Researcher: Which surface does the binder cover? The target is a helix-turn-helix transcriptional regulator from Burkholderiaceae, and the binder is a nanobody.

Target sequence: MKKTSNGSPVDQPAIPLLPSIGFSQWAQIAPFVPMGRETWRKLVRAGKAPQPTYFSKTCAAYRNSDILEYLADPLNYTADVVSGAVTEAA

Starting nanobody: QLQLVESGGGLVQAGGSLRLSCTASGSSDLMGWFRQGPGKEREFVAVIDLEDGATYYVDSVKGRFTISRDNAKNTLYLQMNSLKSEDTAVYYCAAWSSRSSYFAYWGKGTRVTVSS

Computed backbone of the complex, before any changes:
Amino acid sequence: MKKTSNGSPVDQPAIPLLPSIGFSQWAQIAPFVPMGRETWRKLVRAGKAPQPTYFSKTCAAYRNSDILEYLADPLNYTADVVSGAVTEAA
Amino acid sequence: QLQLVESGGGLVQAGGSLRLSCTASGSSDLMGWFRQGPGKEREFVAVIDLEDGATYYVDSVKGRFTISRDNAKNTLYLQMNSLKSEDTAVYYCAAWSSRSSYFAYWGKGTRVTVSS
């Protein structure tokens, strides 16, 4: 008796796996966006992507609700406030 | 002005547990715990969003520390389990300022010493 029959679904991004509540860093965001970390950081600095919450100078994370808002309409996203600095830790 | 007062620090054996408390004179959207060990920079420990309960922890404390809030939204807790000597530090409560977009309000700290 076959327990599984999945041949191809695992090769798609798992966008539904980003929780609506929580904080994420780049590693958790990367599967959902069609760009690399450097391009993402450029968008953040330009106010075209969600702004990180800085817990310290070296530790920052994005609020998941902001990421989901971005994913709903990436090309038109504009942040309300631009932090101006993005650390390597975010 | 938001005032924060930590308590609950002390001396504890490695493997033990300790609960820190922080009372706040007002409200904030985001509160957290930081620590500074001997000869080290102040480091982030944990944060909680007080509107939806979202949390985030530094990797070194995940699974051992739990940040939480009393039903009265003026008291923040840090439950520290399985304590290690590397957790020895002064622990600070901090609160977010939406205006400045960073942790602008700080307590004076409470000292935790973990002995082996």

Modeller: It covers strand residues Thr53, Phe55 and Arg63 of the target, along with a loop bearing Ile21, Gly22, Phe23 and Gln25. Several nanobody side chains gather around target Phe55, while nanobody Asp49 pairs with target Arg63. Numbering runs sequentially along each chain, without an antibody scheme. All structures and binding effects here are computed, and none is measured.

Researcher: What does W96I do?

Modeller: The modelled interaction gets stronger, and this variant becomes the working design. Trp96, at the base of the nanobody's third binding loop, rests against target Thr53, whereas isoleucine has no lasting contact. Elsewhere, binder Leu30 now meets target Thr53, binder Val47 reaches target Phe23, and binder Ser101 hydrogen-bonds to the backbone of target Pro52, though binder Phe44 leaves target Cys59. Removing the bulky ring may let its neighbours settle closer.

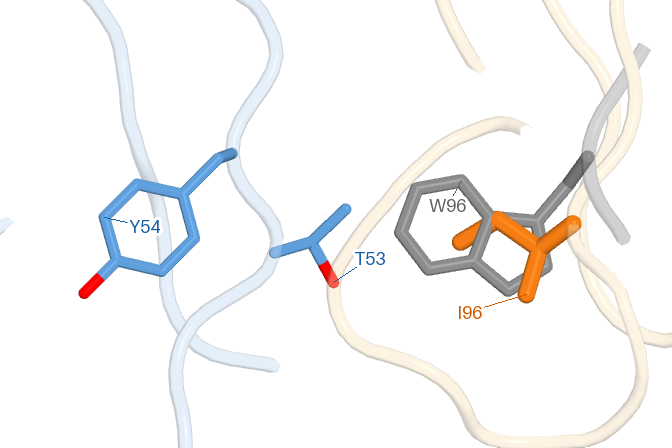
W96I beside target Thr53 and Tyr54, with the old side chain gray, the new one orange and target residues blue. Each close-up shows one of several predicted models, with close polar atoms joined by dashes; the text follows the consensus of the predictions, so the two can differ.

Researcher: And V47I?

Modeller: It makes the modelled interaction much weaker, so valine stays. Val47, in the nanobody framework, sits against target Phe23 and Phe55. The variant cannot be placed reliably, so its contacts are unknown, but there may be no room for another methyl group.

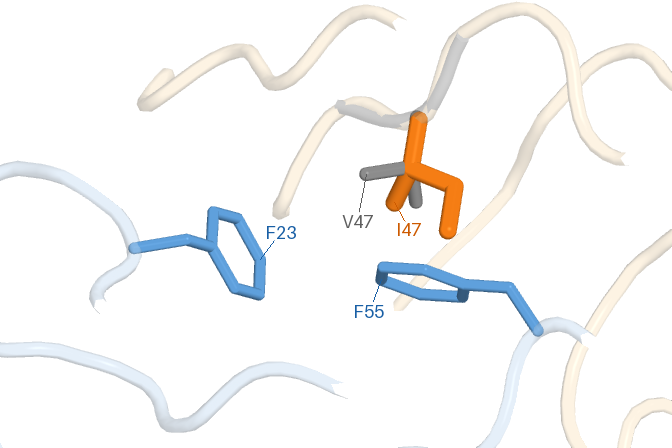
V47I laid onto the earlier design's pose, with target Phe23 and Phe55.

Researcher: How does S101L fare?

Modeller: The modelled interaction gets weaker, and serine is kept. Both residues at this third-loop position form a backbone-to-backbone hydrogen bond with target Tyr54 and lie against it. Leucine adds contacts with target Gln51, Val81 and Ser83 but loses the hydrogen bond to Pro52. Touching more of the target evidently does not ensure a better fit.

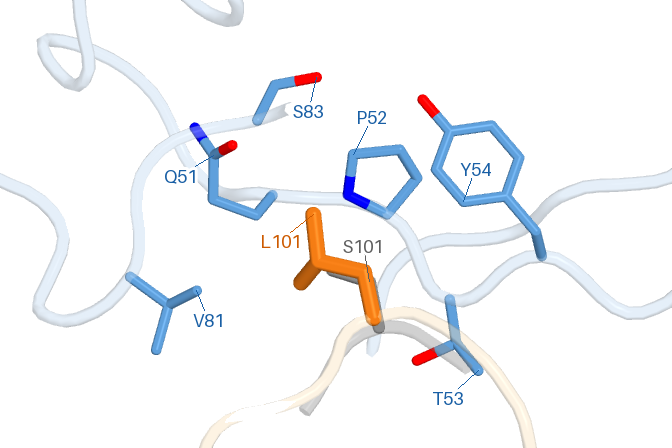
S101L with target Gln51, Pro52, Tyr54, Val81 and Ser83.

Researcher: What about A54G?

Modeller: This strengthens the modelled interaction and joins W96I in the working design. Ala54, in the second binding loop, presses against target Ile21, Gly22 and Phe23. Glycine only grazes them, while binder Asp52 gains contact with target Ile21. Losing the methyl group, or gaining backbone freedom, probably lets the two loops fit more comfortably.

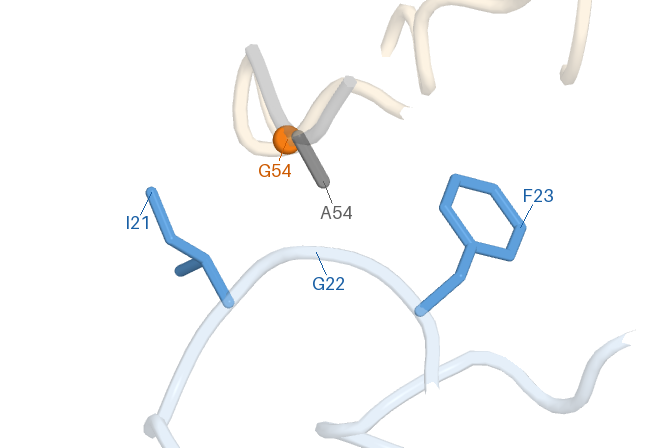
A54G with target Ile21, Gly22 and Phe23.

Researcher: What happens with Y56R?

Modeller: The modelled interaction weakens, so tyrosine remains. Binder Tyr56, just past the second loop, lies against target Phe23 and Phe55 and hydrogen-bonds to Gln25. Arginine still meets both rings and reaches target Ala61, but the hydrogen bond goes, as does binder Asp49's contact with target Phe23. A flexible, charged chain seems a poor substitute on this aromatic patch.

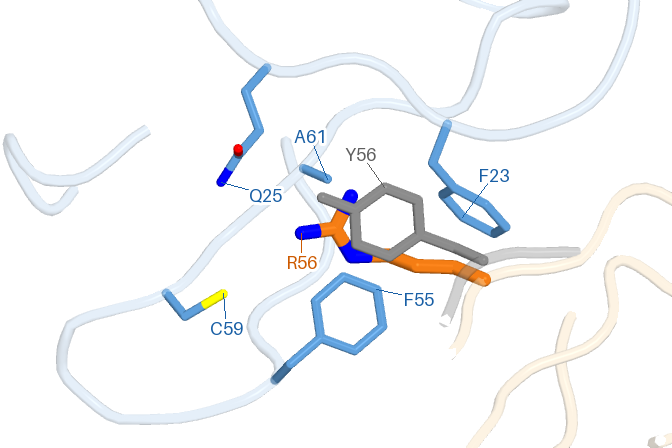
Y56R with target Phe23, Gln25, Phe55 and Ala61.

Researcher: And Y56N at the same position?

Modeller: The modelled interaction gets far weaker, and the change is dropped. Of tyrosine's target partners, asparagine keeps only Phe23, losing Phe55 and Gln25. The salt bridge from binder Asp49 to target Arg63 also disappears. Asparagine is probably too short to span the patch.

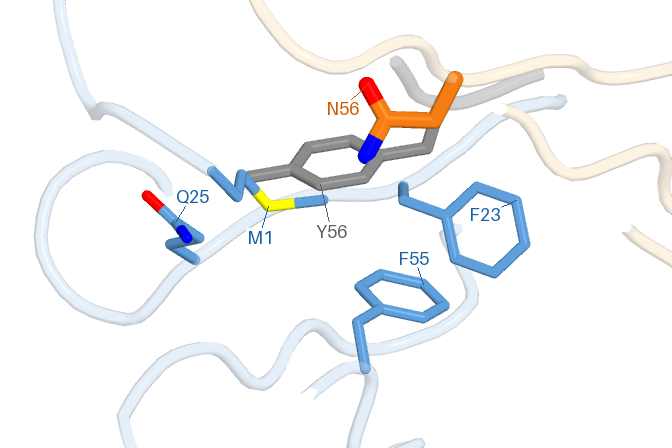
Y56N with target Phe23, Gln25 and Phe55.

Researcher: What comes of D49Y?

Modeller: A much weaker modelled interaction, so aspartate stays. Asp49, at the start of the binder's second loop, touches target Phe23 and forms a salt bridge with Arg63. Tyrosine touches both but has no negative charge to offer the arginine, which may be costly in this design.

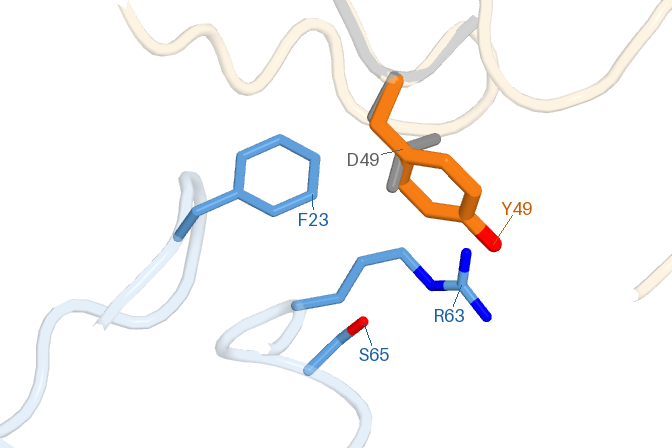
D49Y with target Phe23, Arg63 and Ser65.

Researcher: How about L30Q?

Modeller: The modelled interaction grows stronger, and the working design becomes W96I+A54G+L30Q. Leu30, in the first binding loop, contacts target Phe23, Thr53 and Arg63. Glutamine keeps the first two and adds a hydrogen bond to Thr53, while target Arg63 gains a salt bridge with binder Glu51. An amide appears to suit this partly polar spot better than a hydrocarbon.

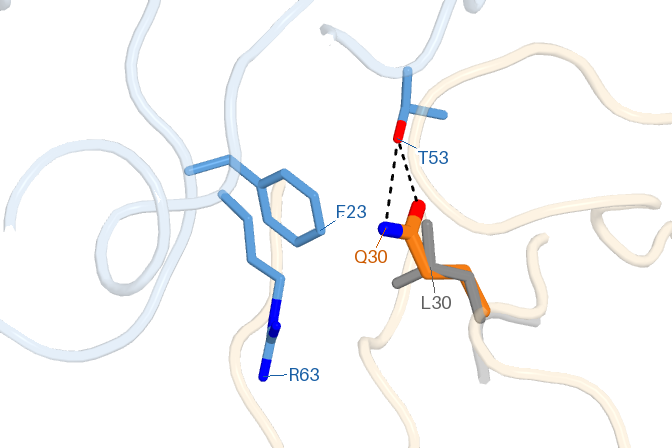
L30Q with target Phe23, Thr53 and Arg63.

Researcher: What does G54L do?

Modeller: It sharply weakens the modelled interaction, so glycine is retained. Binder Gly54 skims target Ile21, Gly22 and Phe23, and with leucine no dependable bound arrangement emerges. Since even alanine fares worse than glycine, crowding is a likely cause.

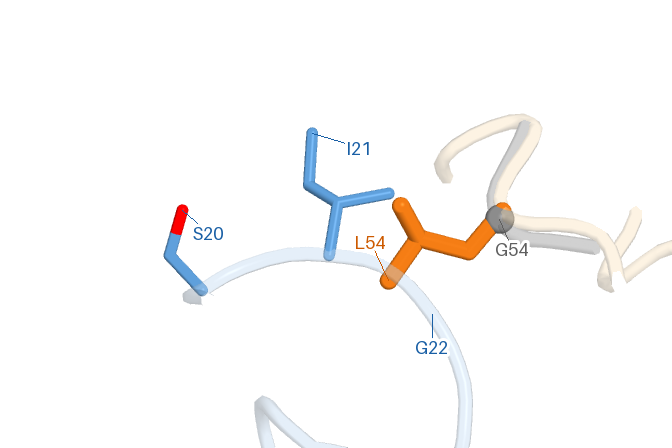
G54L laid onto the earlier design's pose, with target Ser20, Ile21 and Gly22.

Researcher: And next door, T55K?

Modeller: The modelled interaction is about the same, and the change is not adopted. Binder Thr55 only brushes target Gly22 and Phe23, as does lysine, whose charge finds no target partner.

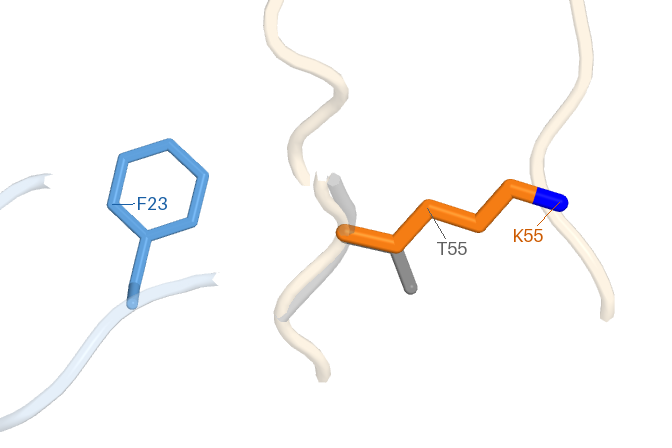
T55K beside target Phe23.

Researcher: What about T55V?

Modeller: There is little difference in the modelled interaction, so threonine stays. Valine has a similar shape and the same faint contact with target Gly22 and Phe23, suggesting that threonine's hydroxyl contributes little.

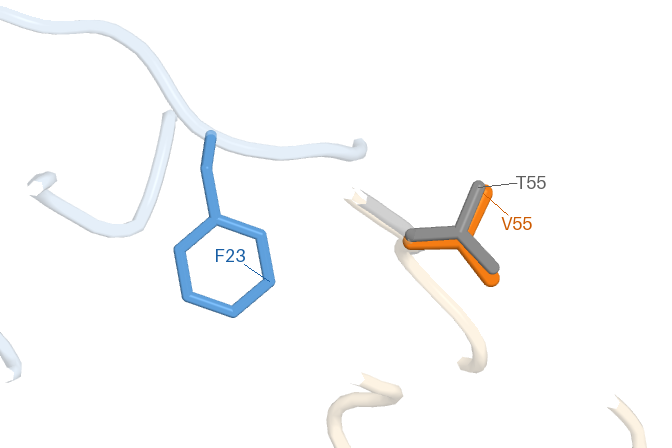
T55V beside target Phe23.

Researcher: How does R99Q turn out?

Modeller: The modelled interaction becomes much weaker, and arginine is kept. Arg99, in the binder's third loop, makes only glancing contact with target Asp80, and glutamine has no consistent partner. These contacts do not explain so large a loss. Longer-range charge attraction or an effect on loop shape is possible.

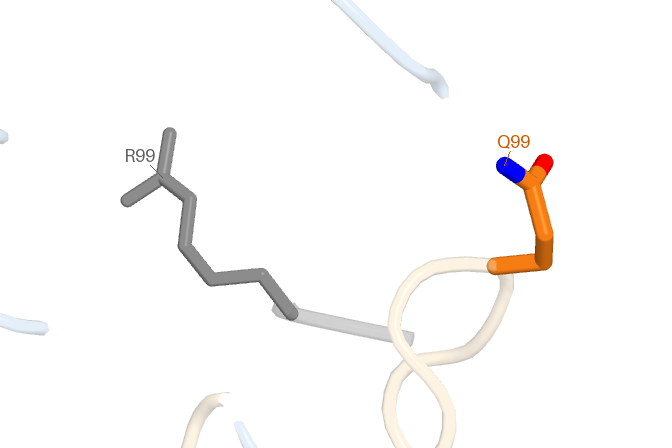
R99Q with the old binder laid onto the new pose and no target residue near enough to draw.

Researcher: What happens with S101Y?

Modeller: The modelled interaction holds roughly steady, and the working design keeps serine. Tyrosine preserves the backbone hydrogen bond to target Tyr54 and adds contacts with Gln51 and Pro52. A large side chain can apparently fit here, though its extra contacts bring no predicted gain.

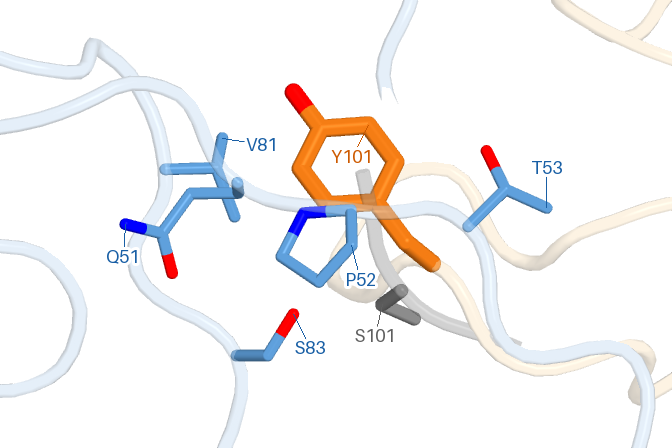
S101Y with target Gln51, Pro52, Thr53, Val81 and Ser83.

Researcher: And T55R?

Modeller: It leaves the modelled interaction essentially unchanged and is not carried forward. Arginine, like threonine, hardly reaches target Gly22 and Phe23. Taken with lysine and valine, this suggests that the side chain points mostly away from the interface.

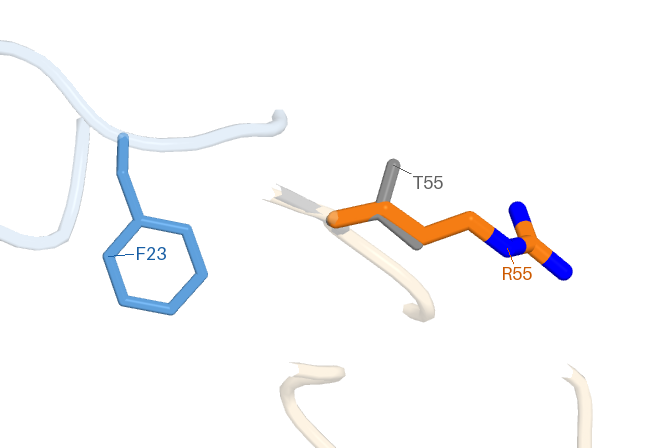
T55R beside target Phe23.

Researcher: What does D49W give?

Modeller: About the same modelled interaction, so aspartate remains. Tryptophan keeps contact with target Phe23 and Arg63 and adds Ser65, but the salt bridges from binder positions 49 and 51 to target Arg63 are lost. Its broad ring may compensate by lying against the arginine, so charge is not indispensable here. D49Y comes before L30Q, which means the two aromatic variants are not a clean comparison.

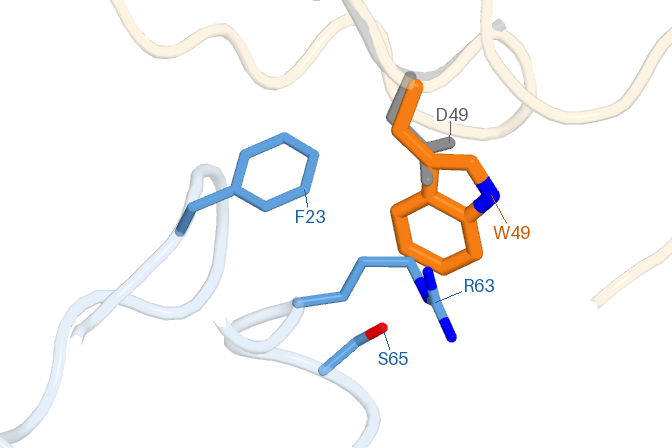
D49W with target Phe23, Arg63 and Ser65.

Researcher: How does G54Q fare?

Modeller: The modelled interaction is far weaker, and glycine stays. In place of glycine's light touch on target Ile21, Gly22 and Phe23, there is no trustworthy pose. Polar glutamine fares like nonpolar leucine, pointing to size or backbone shape as the likely constraint.

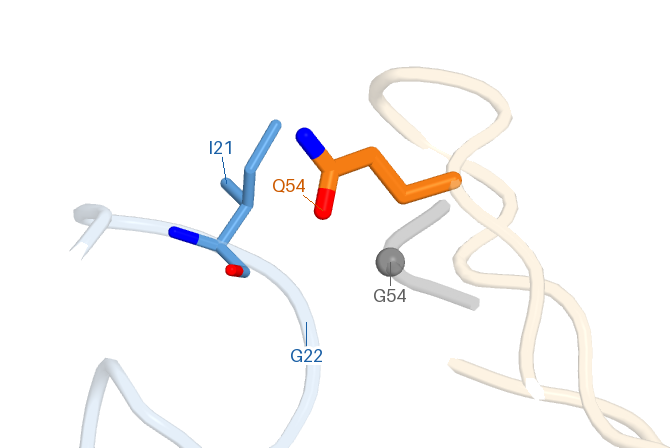
G54Q with target Ile21 and Gly22.

Researcher: What about S101I?

Modeller: This greatly weakens the modelled interaction and is set aside. Binder Ser101 bonds through its backbone to target Tyr54, whereas the variant's placement is too uncertain to assign contacts. Unlike leucine and tyrosine, isoleucine branches right beside the backbone, which might disturb that pairing.

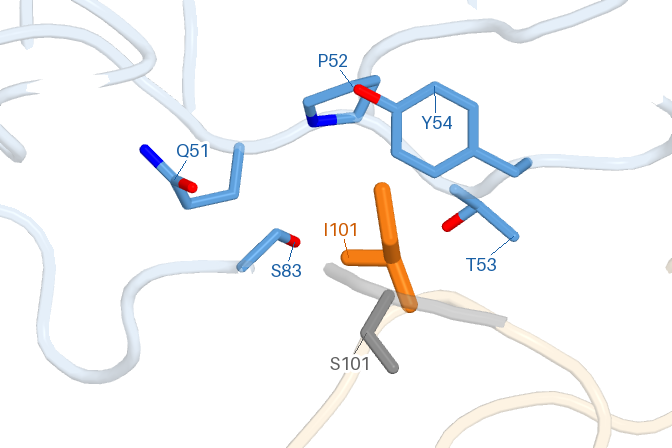
S101I laid onto the earlier design's pose, with target Gln51, Pro52, Thr53 and Tyr54.

Researcher: And D52I?

Modeller: The modelled interaction barely shifts, so aspartate is kept. Asp52, in the binder's second loop, touches target Ile21 and forms a salt bridge with Arg63. Isoleucine retains only the Ile21 contact. The bridge may be dispensable because binder Asp49 and Glu51 already pair with that arginine.

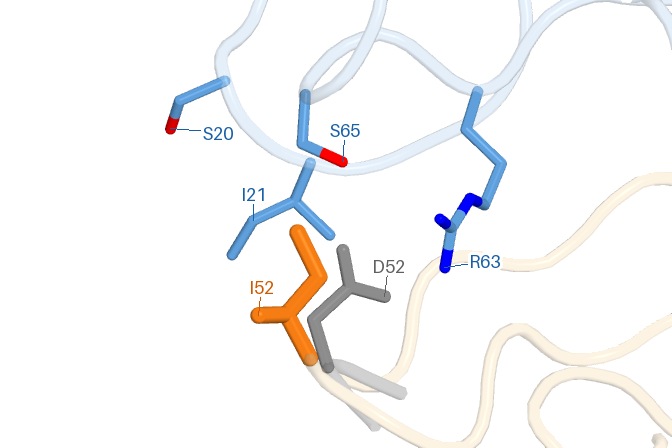
D52I with target Ser20, Ile21, Arg63 and Ser65.

Researcher: Which design comes out best overall?

Modeller: W96I+A54G+L30Q. Its modelled interaction is much stronger than the starting nanobody's, and its interface is predicted with moderate confidence.

Final sequence: QLQLVESGGGLVQAGGSLRLSCTASGSSDQMGWFRQGPGKEREFVAVIDLEDGGTYYVDSVKGRFTISRDNAKNTLYLQMNSLKSEDTAVYYCAAISSRSSYFAYWGKGTRVTVSS

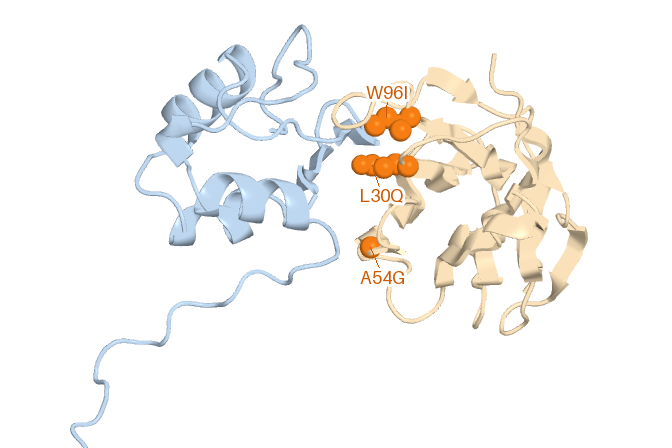
The whole final complex, with the target pale blue, the binder pale orange and side chains that differ from the start as orange spheres.

Researcher: What does this target want from a binder?

Modeller: The predictions favor a hydrophobic, largely aromatic cover for target Phe23 and Phe55. Binder Phe34, Phe44 and Phe103 meet target Phe55, while binder Val47 and Tyr56 contact both rings. Around this core they favor hydrogen bonds, from binder Tyr56 to target Gln25, from binder Gln30 to target Thr53, and between the backbones of binder Ser101 and target Tyr54. Acidic binder residues at 49, 51 and 52 pair with target Arg63, although tryptophan at 49 or isoleucine at 52 is tolerated.

They also favor leaving room, with glycine at binder position 54, valine over isoleucine at 47, and isoleucine over tryptophan at 96. Position 55 accepts every replacement tried, without benefit. The binder changes to avoid, by these predictions, are any added bulk at 54, leucine or isoleucine at 101, arginine or asparagine at 56, tyrosine at 49, and glutamine in place of Arg99, however little that arginine appears to touch.